Side-chain swaps in a minibinder against a HIT family protein

The target, a HIT family protein from an unclassified Clostridium: MDKNCMYCDKGEELRQIMLPVCEIEGFPLYLMKNQTYYGRVVLACDEHIGKIAEMEEKKCSDFFHAVQKTAALMTEVFRPGQVNIGMYADKMSHLHCHITPKYPDGPDWGGIFQMNPQPPVILTDDEYENMIHKIRDAAGIYENAFKSRGDAVC

The starting minibinder, 64 residues long: GFFDFLAEQEKKADALKDPAAKSNAQVAVRRIRYLARWMEENGPNDDDEAEIAMLLKRLRKLLQ

Folding the sequences together gives this model.
């Protein structure tokens, strides 16, 4: 737990750049507010782990399985040409993975997606809500219907 | 048709002087085209039609 880490704090810093969506196999999923790459999400580790090389083997396997599942989910919901995946910990050491749909007539097809493309593409609240609902519905066939926070706990 | 309409909207988006409005309008046009192409090939569905309606609403405001 690091209170200077936005993924641990889950406060205003996080909410300024992304919206919570759900959990994929226990890992928090966020929708980027900047939708230059339409459907771009971030899958974060559930713990403050700064280096992938130091992850316990099962945790690492579970995280990358969730990354694959998230890419499949983005493909189903947004139907992109490809999904690009990147992990960068130079400035934000809490392990997280950008899962970025790409389209042949869209930006940076054939190249590397930009970490913070400018100018930002900002959607309406209704559009964000619709995207979040579509992602949750596609994932929630397995997660929200059975595995809510209260599934076996209470 | 509808794709001719989208081509007209894309020309308007490309002509916008404000870079943020231009990028936002272009993303909207591209997404609408992808959804419309999908429905042309796979048949219409309520989810894609609802998404197109939202995108058209934002696009209209951007092109005002």
């Amino acid at each position: 737990m690091d209170k200077n880490c936005m993924y641990c704090d889950k406060g205003e810093e996080l909410r300024q750049i992304m919206l919570p969506v759900c959990e994929i196999e226990g890992f928090p999923l966020y929708l980027m507010k900047n939708q230059t790459y339409y459907g771009r999400v971030v899958l974060a580790c559930d713990e403050h782990i700064g280096k992938i090389a130091e992850m316990e083997e099962k945790k690492c396997s579970d995280f990358f399985h969730a990354v694959q599942k998230t890419a499949a989910l983005m493909t189903e919901v947004f139907r992109p040409g490809q999904v690009n995946i990147g992990m960068y910990a130079d400035k934000m050491s809490h392990l997280h993975c950008h899962i970025t749909p790409k389209y042949p007539d869209g930006p940076d097809w054939g190249g590397i997606f930009q970490m913070n493309p400018q100018p930002p593409v900002i959607l309406t609240d209704d559009e964000y809500e619709n995207m979040i609902h579509k992602i949750r519905d596609a994932a929630g066939i397995y997660e929200n219907a059975f595995k809510s926070r209260g599934d076996a706990v209470c | 048709g509808f794709f001719d309409f989208l081509a007209e909207q894309e020309k308007k988006a490309d002509a916008l002087k404000d870079p943020a409005a231009k990028s936002n309008a272009q993303v909207a046009v591209r997404r609408i085209r992808y959804l419309a192409r999908w429905m042309e090939e796979n048949g219409p569905n309520d989810d894609d039609e609802a998404e197109i309606a939202m995108l058209l609403k934002r696009l209209r405001k951007l092109l005002q």

The site consisted largely of target loops, around Y38, R79, Y103 to D105 and P119 to T124, beside a helix bearing D126, E127, N130 and K134. The binder's second helix lay along the loops, while its third mainly faced that helix. All structures and binding effects described here were inferred by computation, not observed. Each variant was built from and compared with the parent sequence, meaning the best design so far. Swaps always refer to the binder.

The first variant, A20L/D48S/E51I, was predicted to bind much more weakly. In the binder's third helix, D48 had formed a salt bridge with target R79, while E51 had paired with target K134 and hydrogen-bonded to target Y38. The variant could not be placed reliably on the target, plausibly because both negative charges were gone.

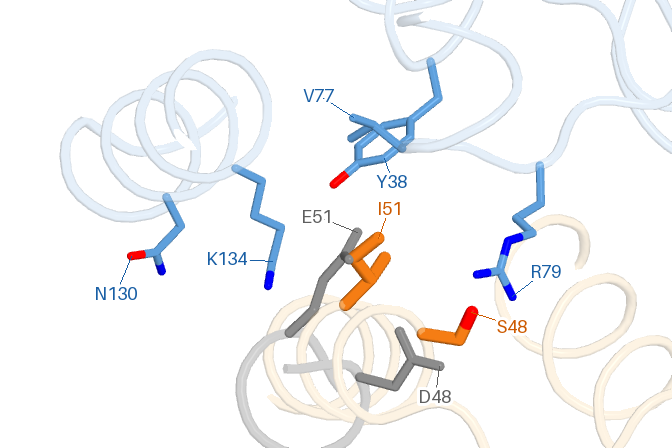
E51I and D48S near target Y38, R79 and K134, with old side chains gray, new ones orange and target residues blue. Dashes in these pictures mark polar contacts in a single prediction; the text goes by what most predictions agree on, which may be fewer bonds.

A20L/R31L also gave much weaker predicted binding. In the second helix, L20 reached target P120 as well as P119. Binder L31 still touched target Y38 but lost the arginine's packing and backbone hydrogen bond with target F78. A leucine side chain cannot donate that bond, which may have outweighed the added contact.

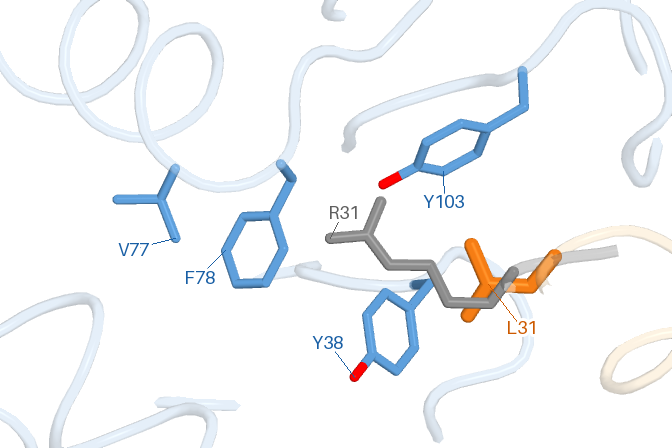
R31L beside target Y38, F78 and Y103.

With R31I/R58H, the design was predicted to bind far more weakly, and its position was uncertain. Besides removing the donor to target F78, the swaps replaced a third-helix arginine that had lain against target L123 and T124 and paired with E127. Histidine, shorter and mostly neutral, would be unlikely to keep that salt bridge.

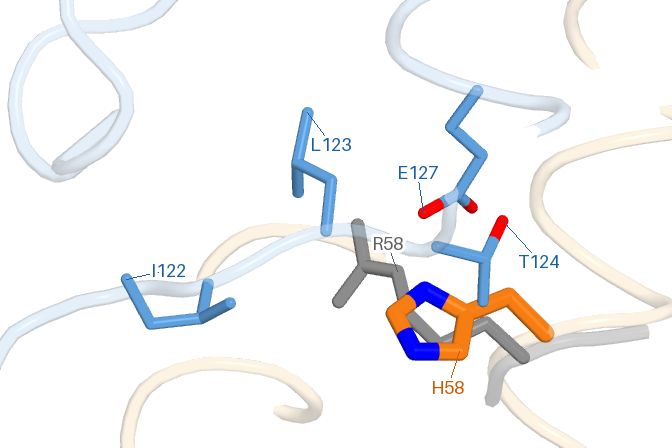
R58H beside target L123, T124 and E127.

A20K/Y34F/D48T was expected to bind much more weakly. Binder K20 stayed against target P119, but the ring at position 34, stripped of its hydroxyl, moved from target Y103 to F78 and R79. Target R79 lost both its salt bridge to binder D48 and its packing with binder W38, a likely part of the cost.

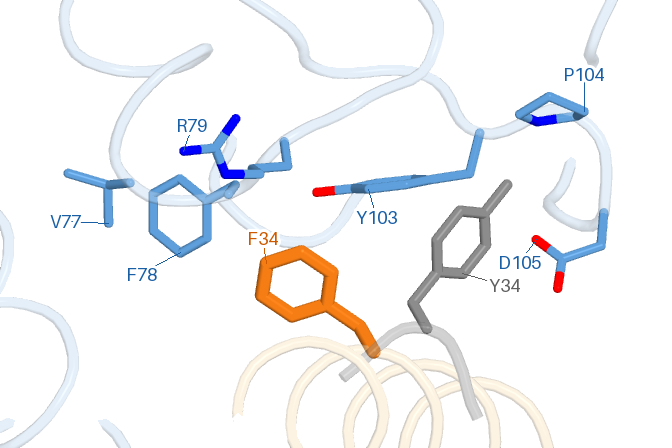
Y34F among target F78, R79 and Y103.

Predicted binding weakened sharply with A20R/D47N/M54F. Binder A20 had rested on target P119, binder D47 had only grazed target K134, and the flexible binder M54 had fitted against target E127 and N130. A rigid ring may have suited that polar patch poorly, but no dependable model of the complex emerged to show it.

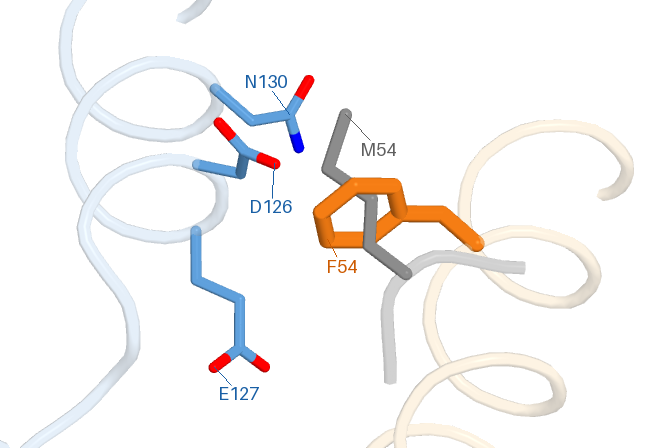
M54F beside target D126, E127 and N130.

S23R/M54R/R58N was predicted to bind more weakly. Binder R23 added contact with target V121 and a hydrogen bond to the backbone of target P120, while binder N24 lost those same interactions. Likewise, binder R54 took over the salt bridge to target E127, which N58 scarcely reached. The new contacts seemed largely to replace old ones.

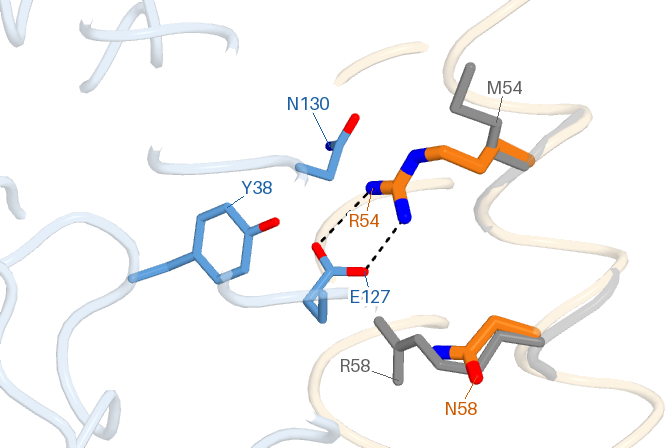
M54R and R58N near target Y38, E127 and N130, with the old binder laid onto the new pose.

For N24Q/R30K/R33P, the prediction was much weaker binding, with no settled arrangement. Binder N24 had hydrogen-bonded to the target backbone at P120 and I122, and both arginines had met target D105, R33 through a salt bridge. Proline removed that charge and, lacking a backbone amide hydrogen, may also have disrupted the second helix.

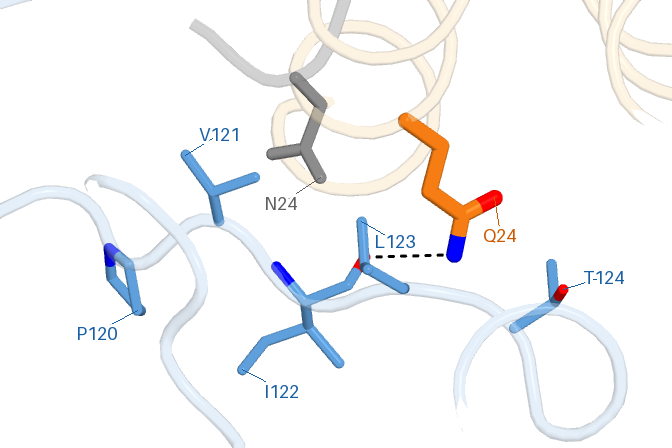
N24Q beside the target loop from P120 to T124.

R31M/M54Q/R58M was predicted to bind far more weakly and could not be positioned with confidence. Methionine retains much of arginine's greasy length, but supplies neither a hydrogen bond donor for target F78 nor a charge for target E127. This suggested that packing alone was insufficient, although M54Q may have contributed.

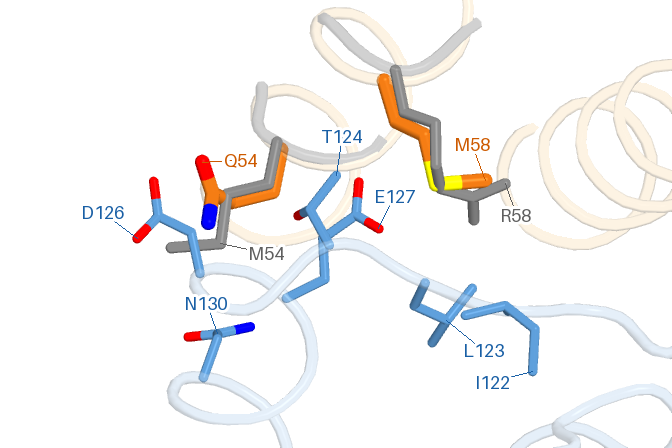
R58M and M54Q near target T124, D126, E127 and N130.

Much weaker binding was also computed for D47N/D48H/R58E, again without a reliable structure. The swaps removed the binder's salt-bridge partners for target R79 and E127. A glutamate at position 58 would probably also be repelled by target E127.

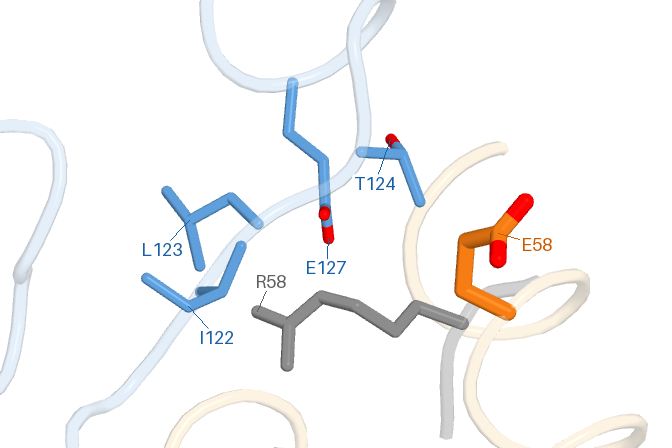
R58E beside target L123, T124 and E127.

A20K/L55F was predicted to bind more weakly. In the third helix, F55 packed against target Y38 and E127, which leucine had only brushed. However, binder residue 20 shifted from target P119 to P120, and binder N24 lost both hydrogen bonds to the target backbone. The extra bulk may have unsettled the fit along that loop.

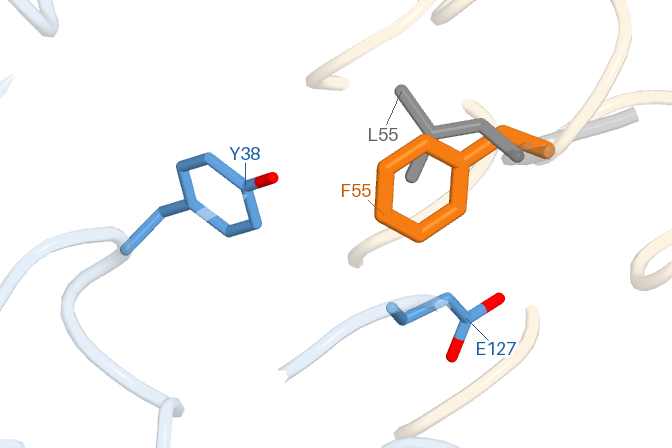
L55F beside target Y38 and E127.

S23K/N24Q/R58N was predicted to bind much more tightly and became the parent sequence. Binder K23 stretched across target P119 and V121, while Q24 kept the bond to the backbone of target I122. Binder N58 traded a salt bridge for hydrogen bonds to target T124, D126 and E127, a role suited to a short amide that both donates and accepts. Binder V27, M54 and L55 also gained packing. N24Q and R58N had each appeared in a losing variant, so the benefit apparently depended on K23 or on the combination.

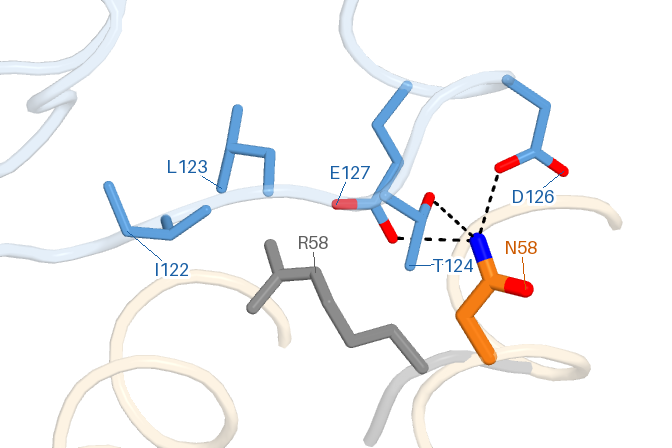
R58N beside target T124, D126 and E127.

Q24N/A28I/M54Q weakened predicted binding greatly. Binder N24 still bonded to target I122, binder I28 hardly met target E127, and binder Q54 hydrogen-bonded to target D126 but gave up packing on E127 and N130. Elsewhere, binder K57 lost its salt bridge to target D126, and binder R31 came close to the similarly charged target K134. These indirect effects may have outweighed the new bonds.

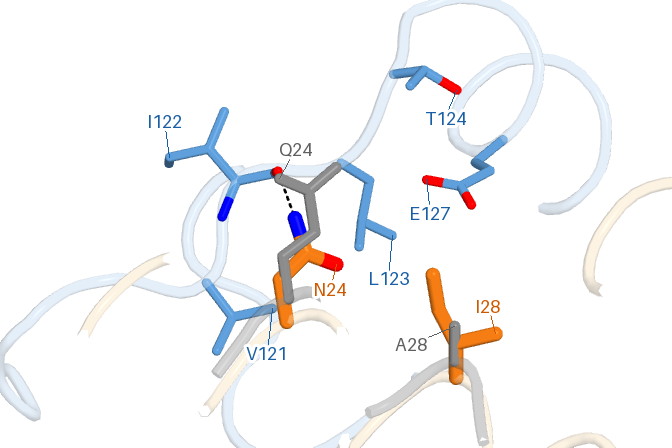
Q24N and A28I near target V121, I122 and E127.

The variant P19H/R33V/D48A was expected to bind much more weakly, and its placement was unresolved. In the parent sequence, P19 and R33 made only glancing contact with target P119 and D105, respectively. The clearest loss, and a plausible cause, was the salt bridge from binder D48 to target R79.

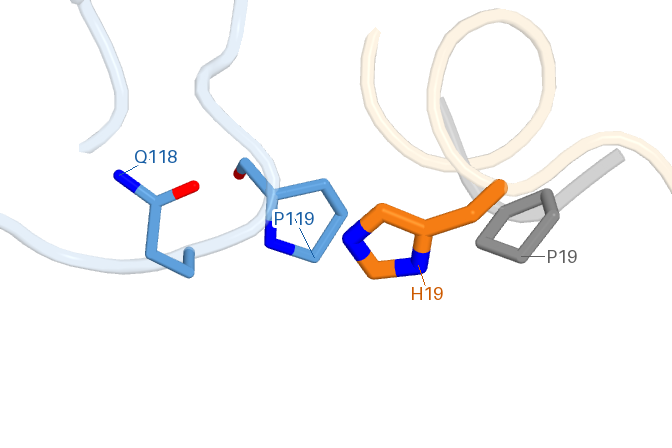
P19H near target Q118 and P119, with the variant laid onto the earlier design's pose.

A28K/L35T was predicted to bind more tightly, and both second-helix swaps were carried into the parent sequence. Alanine 28 had made no lasting contact, whereas lysine reached target E127, giving that acid the positive partner it had lost with R58N. Binder K23 gained hydrogen bonds to target T36 and the P119 backbone, though binder E51 lost its bond to target Y38. Since T35 did not consistently touch the target, K28 was the likelier contributor, but it was not tested alone.

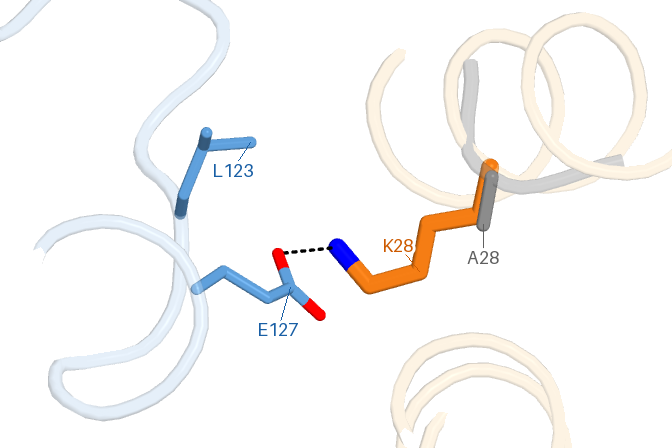
A28K beside target L123 and E127.

With A20W/R31Y, the design was predicted to bind more weakly. Binder W20 exchanged packing on target P119 for a hydrogen bond to the P120 backbone. Binder Y31 lay against target Y38 and Y103 but lacked the bond to target F78, a loss that new hydrogen bonds elsewhere apparently did not offset.

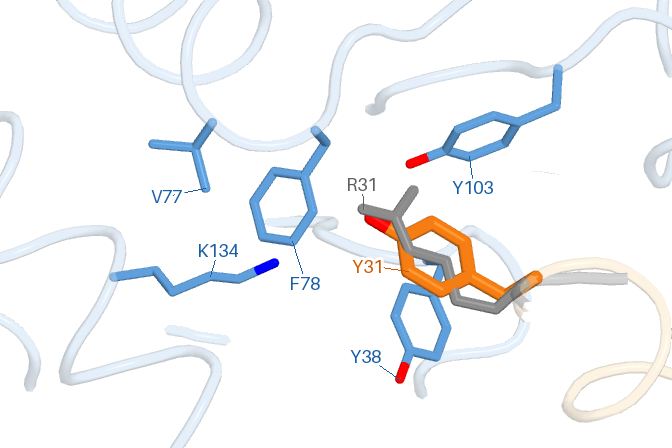
R31Y among target Y38, F78 and Y103.

R31I/E51D/N58Q led to far weaker predicted binding and no trustworthy structure. Isoleucine again removed the donor to target F78. The other swaps preserved chemistry but altered reach: aspartate might have fallen short of target K134, and glutamine might have overshot target T124, D126 and E127.

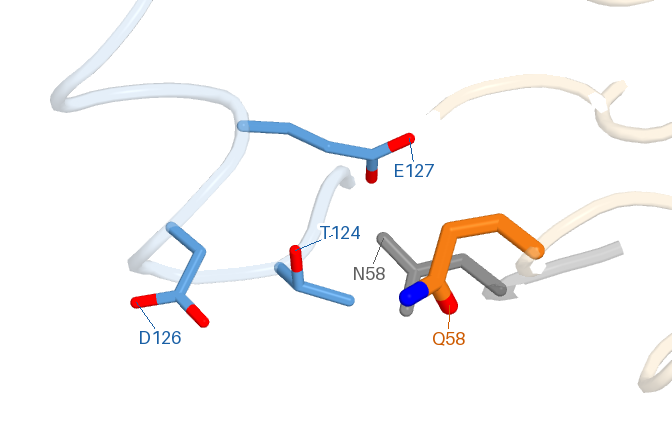
N58Q beside target T124, D126 and E127.

P19V/N45Y/L55I was predicted to bind much more weakly, with no well-defined complex. Binder L55 had packed against target E127, but binder P19 and the loop residue N45 had been marginal to the interface. These contacts did not explain so large a drop.

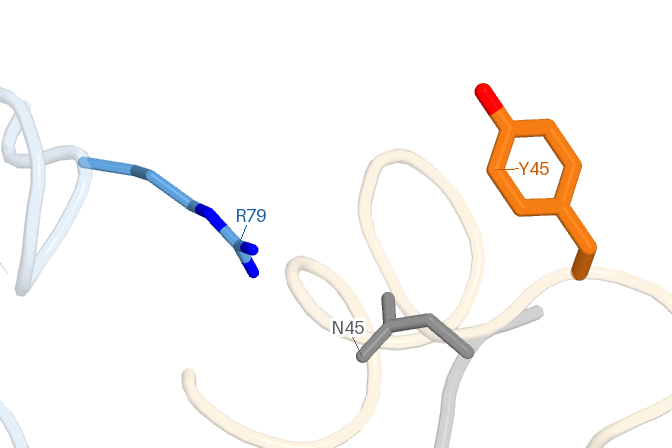
N45Y near target R79, with the variant laid onto the earlier design's pose.

The best design overall carried S23K/N24Q/A28K/L35T/R58N and was predicted to bind much more tightly than the start, with a confidently modelled interface.

Its sequence: GFFDFLAEQEKKADALKDPAAKKQAQVKVRRIRYTARWMEENGPNDDDEAEIAMLLKNLRKLLQ

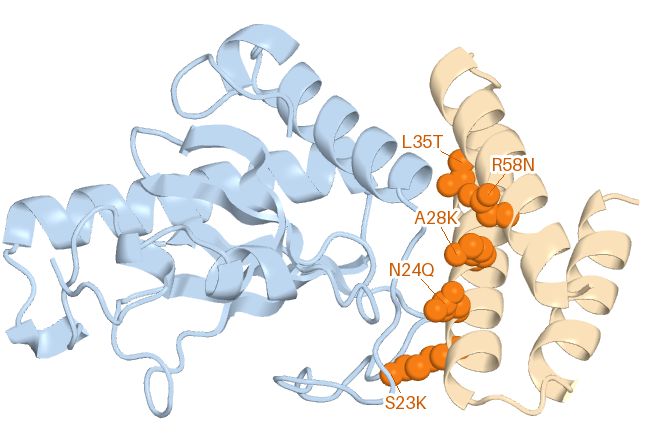
The final complex, with the target pale blue, the binder pale orange and side chains that differ from the start as orange spheres.

Against this target, the predictions favored polar side chains of suitable reach, although swaps always came in groups and individual roles remain inferences. On the binder's second helix, they favored a small A20 against target P119, a long K23 spanning target T36, P119 and V121, and the amide of Q24 on the backbone of target I122. Binder V27 packed on target Y38 and V121, a positive K28 met target E127, and R31 bonded to the backbone of target F78. The binder's aromatic Y34 and W38 lay against target R79.

On the third helix, the predictions favored acids at 48 and 51 for target R79 and K134, nonpolar M54 and L55 against the target helix, K57 opposite target D126, and a short amide at 58 for target T124, D126 and E127, in company with binder K23 and Q24. They disfavored every combination that replaced binder R31, D48, E51 or M54, enlarged A20, put an acid at 58 or introduced proline at 33, even when fresh contacts appeared elsewhere.